The target is a HigA2-like helix-turn-helix domain-containing protein.

Target sequence: MIIEESTGNVYDDIHSNDADEMLIKAQLAAKIGDVIKRRRLTQVKVAELTGLPQPKVSAMLKGQFRGISESKMLECLAKLGRDVRIVVGPARPRSTPGHVALEING

Starting minibinder sequence: EKKLKEFKKNKKFRNLVKRMKKVLERAIKKNKGKPEFKEKVEVLEFYLDNLENMDAEDLVEVIAVILKHLRSLMSFEDFEELLKALKKIKKFLQ

A model of the two together, with the target as the first chain:
């Protein structure tokens, strides 16, 4: 019997903390890809420069982030010649929780 | 996992990905060249370039990111299209 299913899980997916993490990884992967393209690097050369195995480089650049950490992706940017600076902003009013976001300026 | 691979070969999956690509293309076209949206457009472009290489679980994550963080770049109609896509994917995964 096919019962029309509710859309109850849609809101869970939208408000997931995993979505916040995945946005940051997507931003990092997009920037890493841009750097690779502008430097005309092959994935073999990228693996050499970053120390990541070539299959992991390929997966990362295709949006398959579940096997790579944000810190490793930041290391990749650094090894590809980009400065990474982490800035902690001022306290928010009324002691509300802050937000973690990535800002890319180059 | 076997079910996910058969889903990717399915005509419905290919049509769903095609529709998602059109939504992303419209959002990119509308917002490209606007400096305030540069980073968000770049994320959309990254997703567009890789959408056909994604499995169903990847697509759920992509849609969730878009709906949570990138909604301002798309029309109400396209937002509803993504909600329909998410519903279909989650139904398949059950």
């Amino acid at each position: 019997m096919i019962i029309e299913e509710s859309t109850g899980n849609v809101y869970d997916d939208i408000h997931s903390n995993d979505a916040d993490e995945m946005l940051i990884k997507a931003q990092l992967a997009a920037k890493i890809g841009d750097v690779i393209k502008r430097r005309r690097l092959t994935q073999v050369k990228v693996a050499e420069l970053t120390g990541l195995p070539q299959p992991k480089v390929s997966a990362m650049l295709k949006g398959q982030f579940r096997g790579i950490s944000e810190s490793k992706m930041l290391e990749c940017l650094a090894k590809l010649g980009r400065d990474v600076r982490i800035v902690v902003g001022p306290a928010r009013p009324r002691s509300t929780p802050g937000h973690v976001a990535l800002e890319i300026n180059g | 996992e076997k079910k996910l691979k058969e889903f990717k070969k399915n005509k419905k999956f290919r049509n769903l990905v095609k529709r998602m690509k059109k939504v992303l293309e419209r959002a990119i076209k509308k917002n490209k060249g606007k400096p305030e949206f540069k980073e968000k457009v770049e994320v959309l472009e990254f997703y567009l370039d890789n959408l056909e290489n994604m499995d169903a679980e990847d697509l759920v994550e992509v849609i969730a990111v878009i709906l949570k963080h990138l909604r301002s770049l798309m029309s109400f109609e396209d937002f509803e299209e993504l909600l329909k896509a998410l519903k279909k994917i989650k139904k398949f995964l059950q």

All structures and effects here are computed rather than measured, with each effect drawn from a comparison of predicted interfaces.

L67, in the binder's fourth helix, rests against the target's I14. What does the swap L67P do? It is predicted to weaken binding severely, and the starting design remains the parent sequence. The model can no longer place the binder with confidence. The site probably needs leucine's particular fit, and proline may also distort the helix.

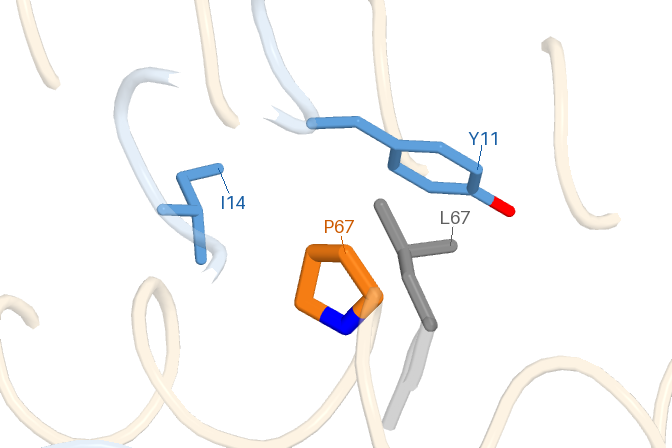
L67P beside target Y11 and I14, with the old side chain in gray, the new one in orange and target residues in blue. In every panel, a dashed line is a polar contact in that particular model; a bond that most other predictions lack is treated as absent in the text.

In the same helix, binder V60 only grazes target D13. Does V60Q matter? The variant ranks about level with the parent sequence and is not kept. Glutamine finds no lasting partner on the target, which suggests that this position contributes little.

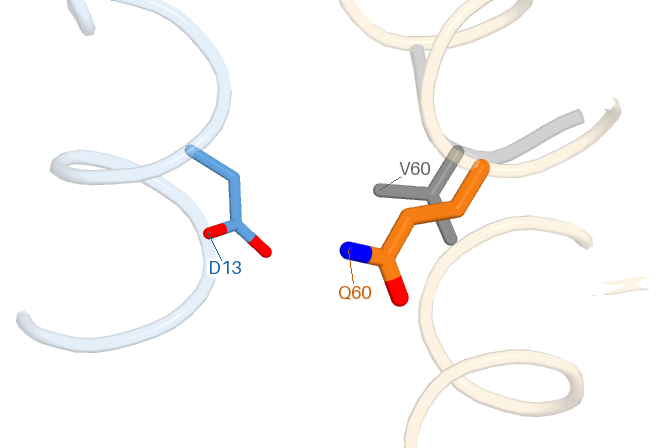
V60Q shown with target D13.

Binder E61 lies against target M22, forms a salt bridge with target R66 and sits near target D18. How does E61T fare? The predicted effect is positive, and the swap enters the parent sequence. Threonine still touches M22 and makes a hydrogen bond to R66. Removing a negative charge next to D18 probably outweighs the lost salt bridge.

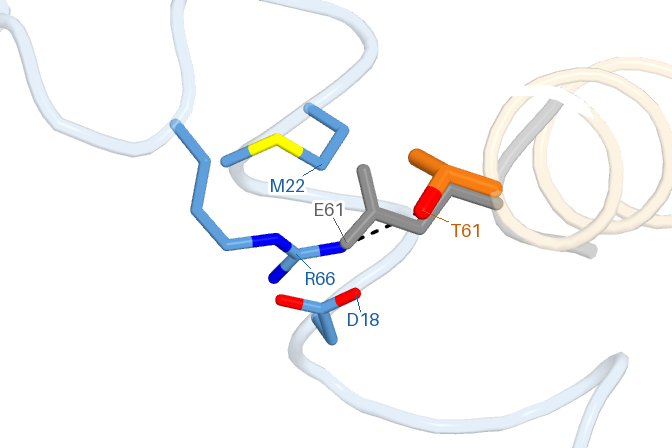
E61T among target D18, M22 and R66.

From the binder's third helix, F46 reaches target A29, A30, L61, G63 and F65. What follows from F46A? The variant is far less likely to bind, by the model, and is dropped. No reliable binding arrangement emerges. The phenyl ring seems to match this largely hydrophobic pocket, which a methyl group cannot fill.

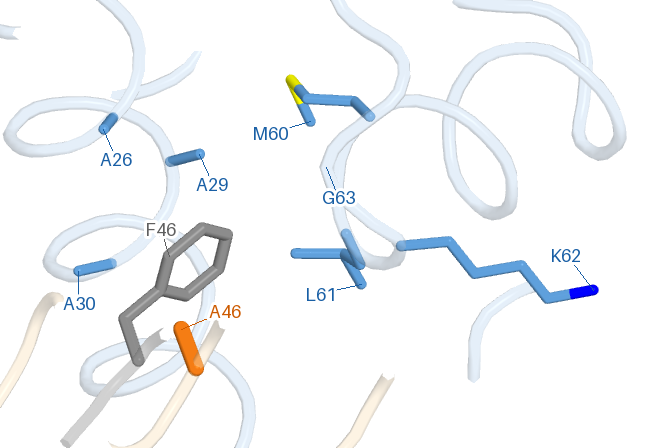
F46A with target A26, A29, A30, M60, L61, K62 and G63.

Binder K68, in the fourth helix, touches target I14 and H15, hydrogen-bonds to the backbone of target S16 and pairs with the charge of target D20. What is the effect of K68V? It gives a poorer predicted binder, so lysine stays. Valine contacts target I14 and A19, but that packing apparently cannot make up for the missing hydrogen bond and salt bridge.

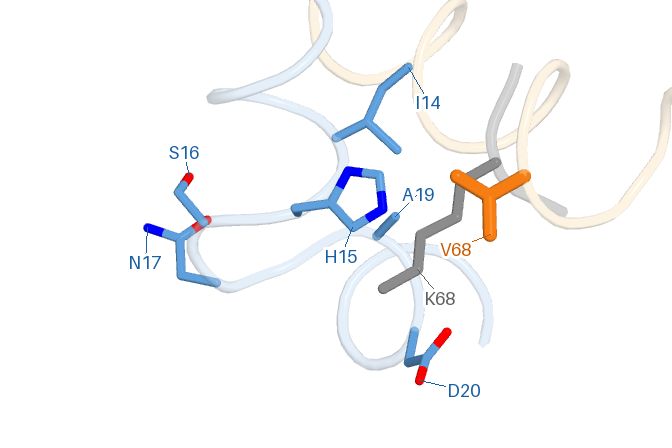
K68V near target I14, H15, S16, N17, A19 and D20.

What happens with F46L, at the binder position surrounded by target A29, A30, L61, G63 and F65? The variant ranks lower, and the parent sequence is unchanged. Leucine touches only target A26, which binder V43 now also reaches. Although hydrophobic, leucine probably lacks the reach and flat face needed to engage the pocket.

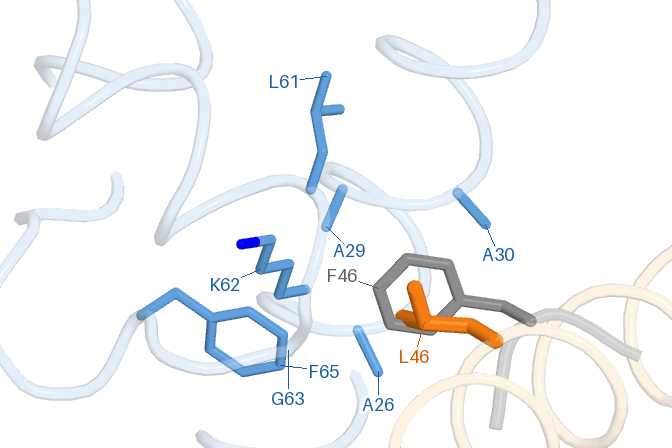
F46L with target A26, A29, A30, L61, K62, G63 and F65.

L67W puts a large aromatic group where the binder's leucine meets target I14. How does the prediction respond? The predicted effect is strongly negative, and leucine is retained. As with proline, the binder's placement becomes uncertain. Tryptophan may be too bulky, and the two swaps together suggest a site that is particular about shape.

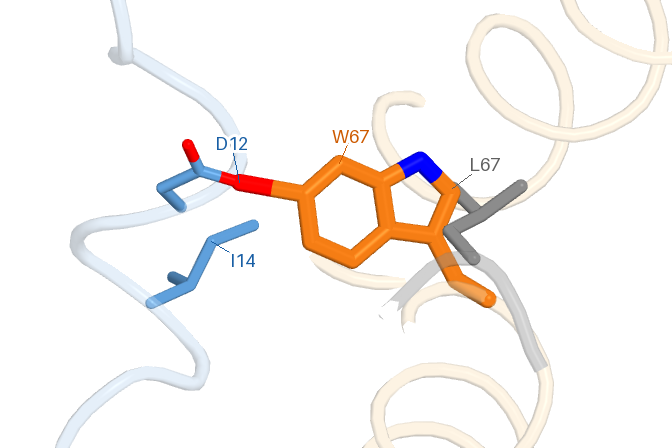
L67W next to target D12 and I14.

Binder N53, in the third helix, makes only glancing contact with target K62 and Q64. Where does N53Y rank? It ranks higher and is carried forward. Tyrosine lies against K62, while its backbone hydrogen-bonds to Q64. The ring plausibly offers the long lysine side chain a broader surface than asparagine does.

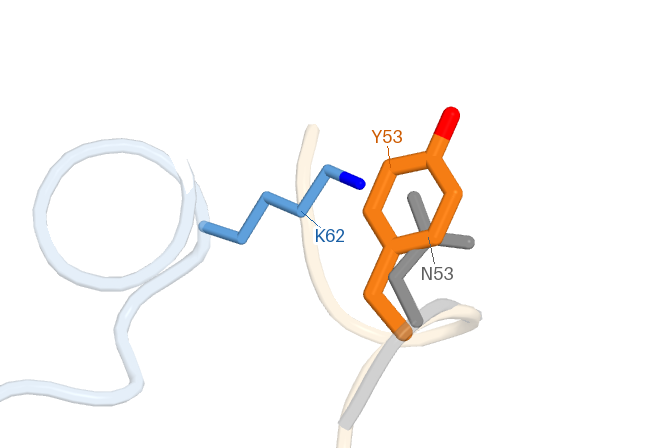
N53Y alongside target K62.

S75 sits in a binder loop, with no regular contact to the target. What does S75T change? Predicted binding is essentially the same, and the parent sequence keeps serine. Threonine does not engage the target either, so this conservative swap probably has little to act on.

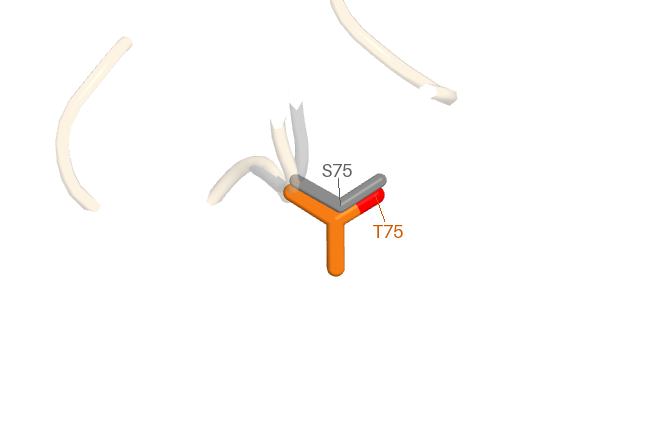
S75T, with no target residue near enough to draw.

Binder F7, in the first helix, has no stable target partner, while binder A64, in the fourth, brushes target D13, I14 and A19. What comes of F7Y+A64M? The pair is predicted to weaken binding and is set aside. Y7 stays out of the interface, M64 presses against D13 and I14, and binder E39 loses its packing against target I104. Methionine may crowd a close approach between the chains, but neither swap is tested alone.

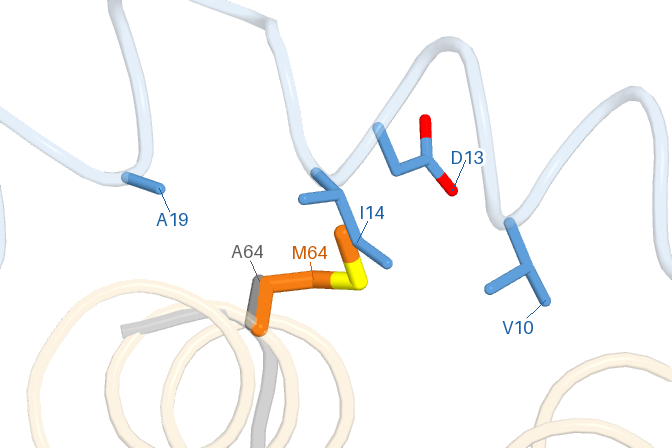
A64M with target V10, D13, I14 and A19.

Binder Y47, in the third helix, contacts target A26. What does removing its hydroxyl through Y47F do? The variant is a better predicted binder and becomes the parent sequence. F47 touches target M22 as well as A26, and the neighboring binder F46 also gains A26. The salt bridges from binder D55 and D58 to target R66, seen in the starting design, return. Meanwhile binder T61 loses its hydrogen bond to R66, and binder E39 its packing against target I104. A fully nonpolar ring likely suits the methionine and alanine better.

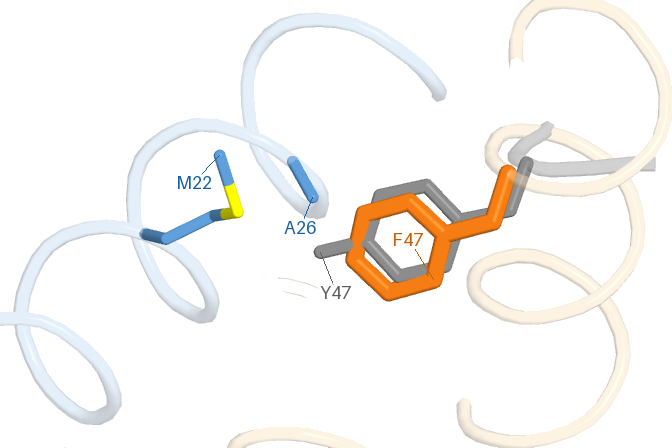
Y47F beside target M22 and A26.

In the binder's fifth helix, K90 leans on target D13 and forms a salt bridge with it. How does K90S compare? By the model it is less likely to bind, and it is not adopted. Serine holds no contact with the target, presumably because it has neither the length nor the charge to engage D13.

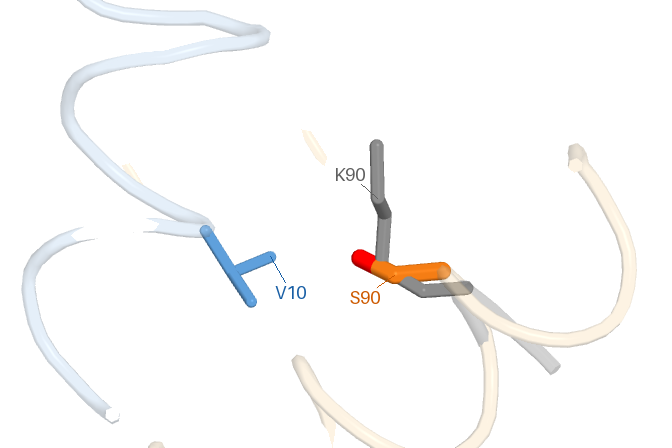
K90S near target V10, with the old binder laid onto the new pose.

What about K90Y, which replaces the same binder lysine paired with target D13? This variant also ranks lower, so K90 remains. Tyrosine hydrogen-bonds to D13 and touches target I3 and V10, and the binder shifts. Its V43 trades target L23 for A26 and A30, its E39 regains target I104, and its F46 loses target A26 and F65. Both swaps at this position point to the value of the salt bridge, and here the disturbed pocket may add to the cost.

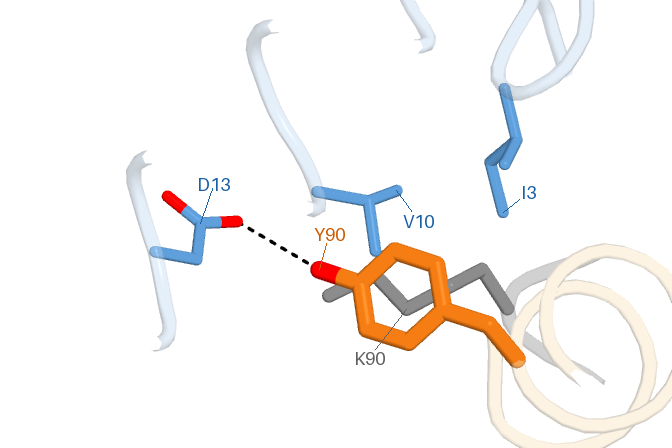
K90Y with target I3, V10 and D13, the old binder superimposed on the new pose.

Binder F46 now contacts target A26, A29, A30, L61, G63 and F65, and binder K90 pairs with target D13. What results from F46W+K90S? It is a much poorer predicted binder, and neither swap is kept. The model settles on no dependable complex. K90S alone does less damage, which suggests that tryptophan adds to the harm, perhaps by overfilling the pocket.

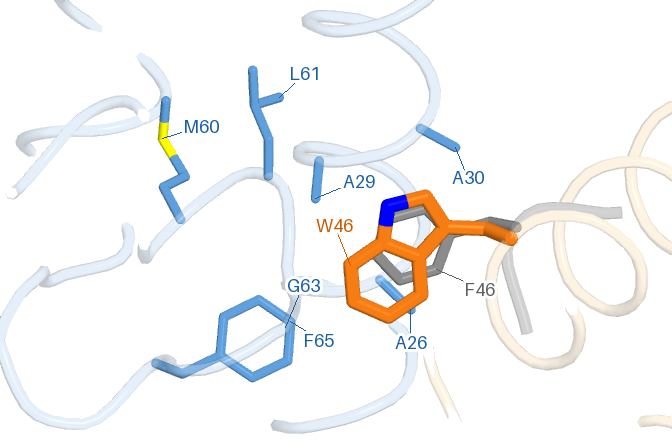
F46W amid target A26, A29, A30, M60, L61, G63 and F65.

K11, in the binder's second helix, makes no sustained contact with the target. How does K11P turn out? The predicted effect is about neutral, and the parent sequence stands. P11 is likewise out of contact. Proline may be tolerated here because, unlike at binder position 67, it lies outside the binding surface.

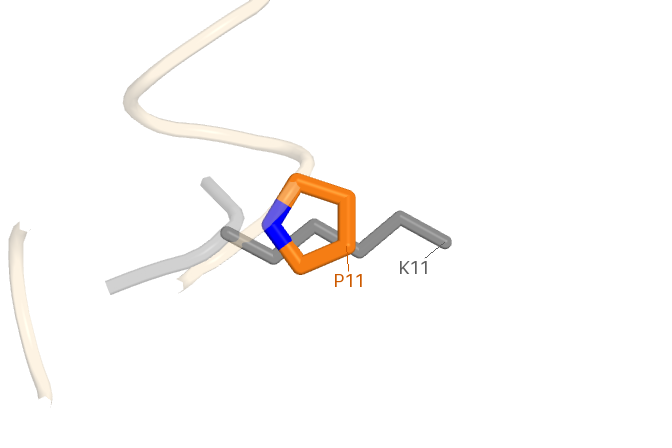
K11P, with no target residue within drawing range.

Neither V23, in the binder's second helix, nor E57, in its fourth, touches the target consistently. What does V23I+E57R do? The pair is predicted to strengthen binding, and both swaps are kept. I23 remains out of contact, R57 sits near the like charge of target R66, and binder E39 recovers its packing against target I104. These contacts do not readily explain the gain, and neither swap can be credited alone.

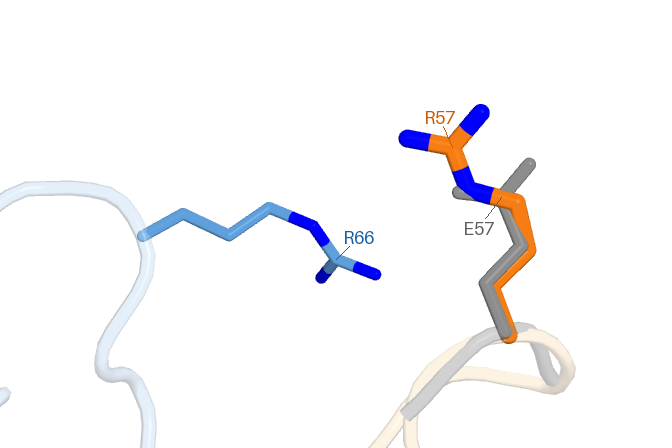
E57R shown with target R66.

The best design overall carries V23I+Y47F+N53Y+E57R+E61T. It ranks far higher than the starting design, and its interface is predicted with confidence.

Final sequence: EKKLKEFKKNKKFRNLVKRMKKILERAIKKNKGKPEFKEKVEVLEFFLDNLEYMDARDLVTVIAVILKHLRSLMSFEDFEELLKALKKIKKFLQ

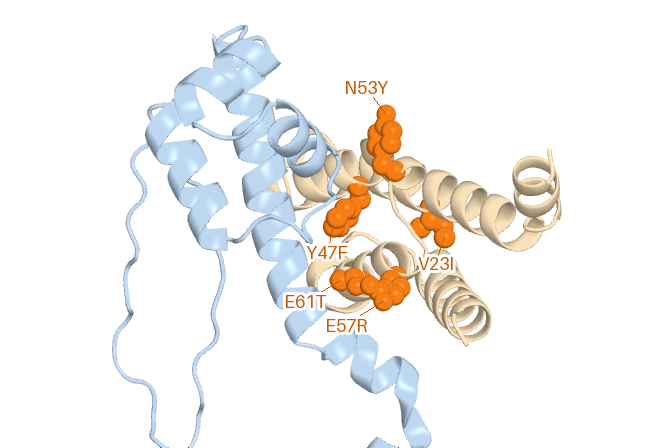
The whole final complex, with the target in pale blue, the binder in pale orange and side chains that differ from the start as orange spheres.

Against this target, the predictions favor a binder whose third and fourth helices carry most of the interface. They prefer phenylalanine at binder position 46, in the pocket formed by target A26, A29, A30, L61, G63 and F65. They also favor a second phenylalanine at 47 over target M22 and A26, tyrosine at 53 against target K62, and leucine at 67 on target I14. Binder V43 and V65 extend the hydrophobic surface around target L23, though no variant tests them.

Around that core, the model favors lysines at binder positions 68 and 90, facing target D20 and D13 respectively, and a small neutral residue such as threonine at 61, near target D18. Binder D55 and D58 pair with target R66, but are also untested. The predictions argue against shrinking or enlarging the side chain at binder position 46, putting proline or tryptophan at 67, giving up either lysine's salt bridge and, less certainly, adding bulk at 64.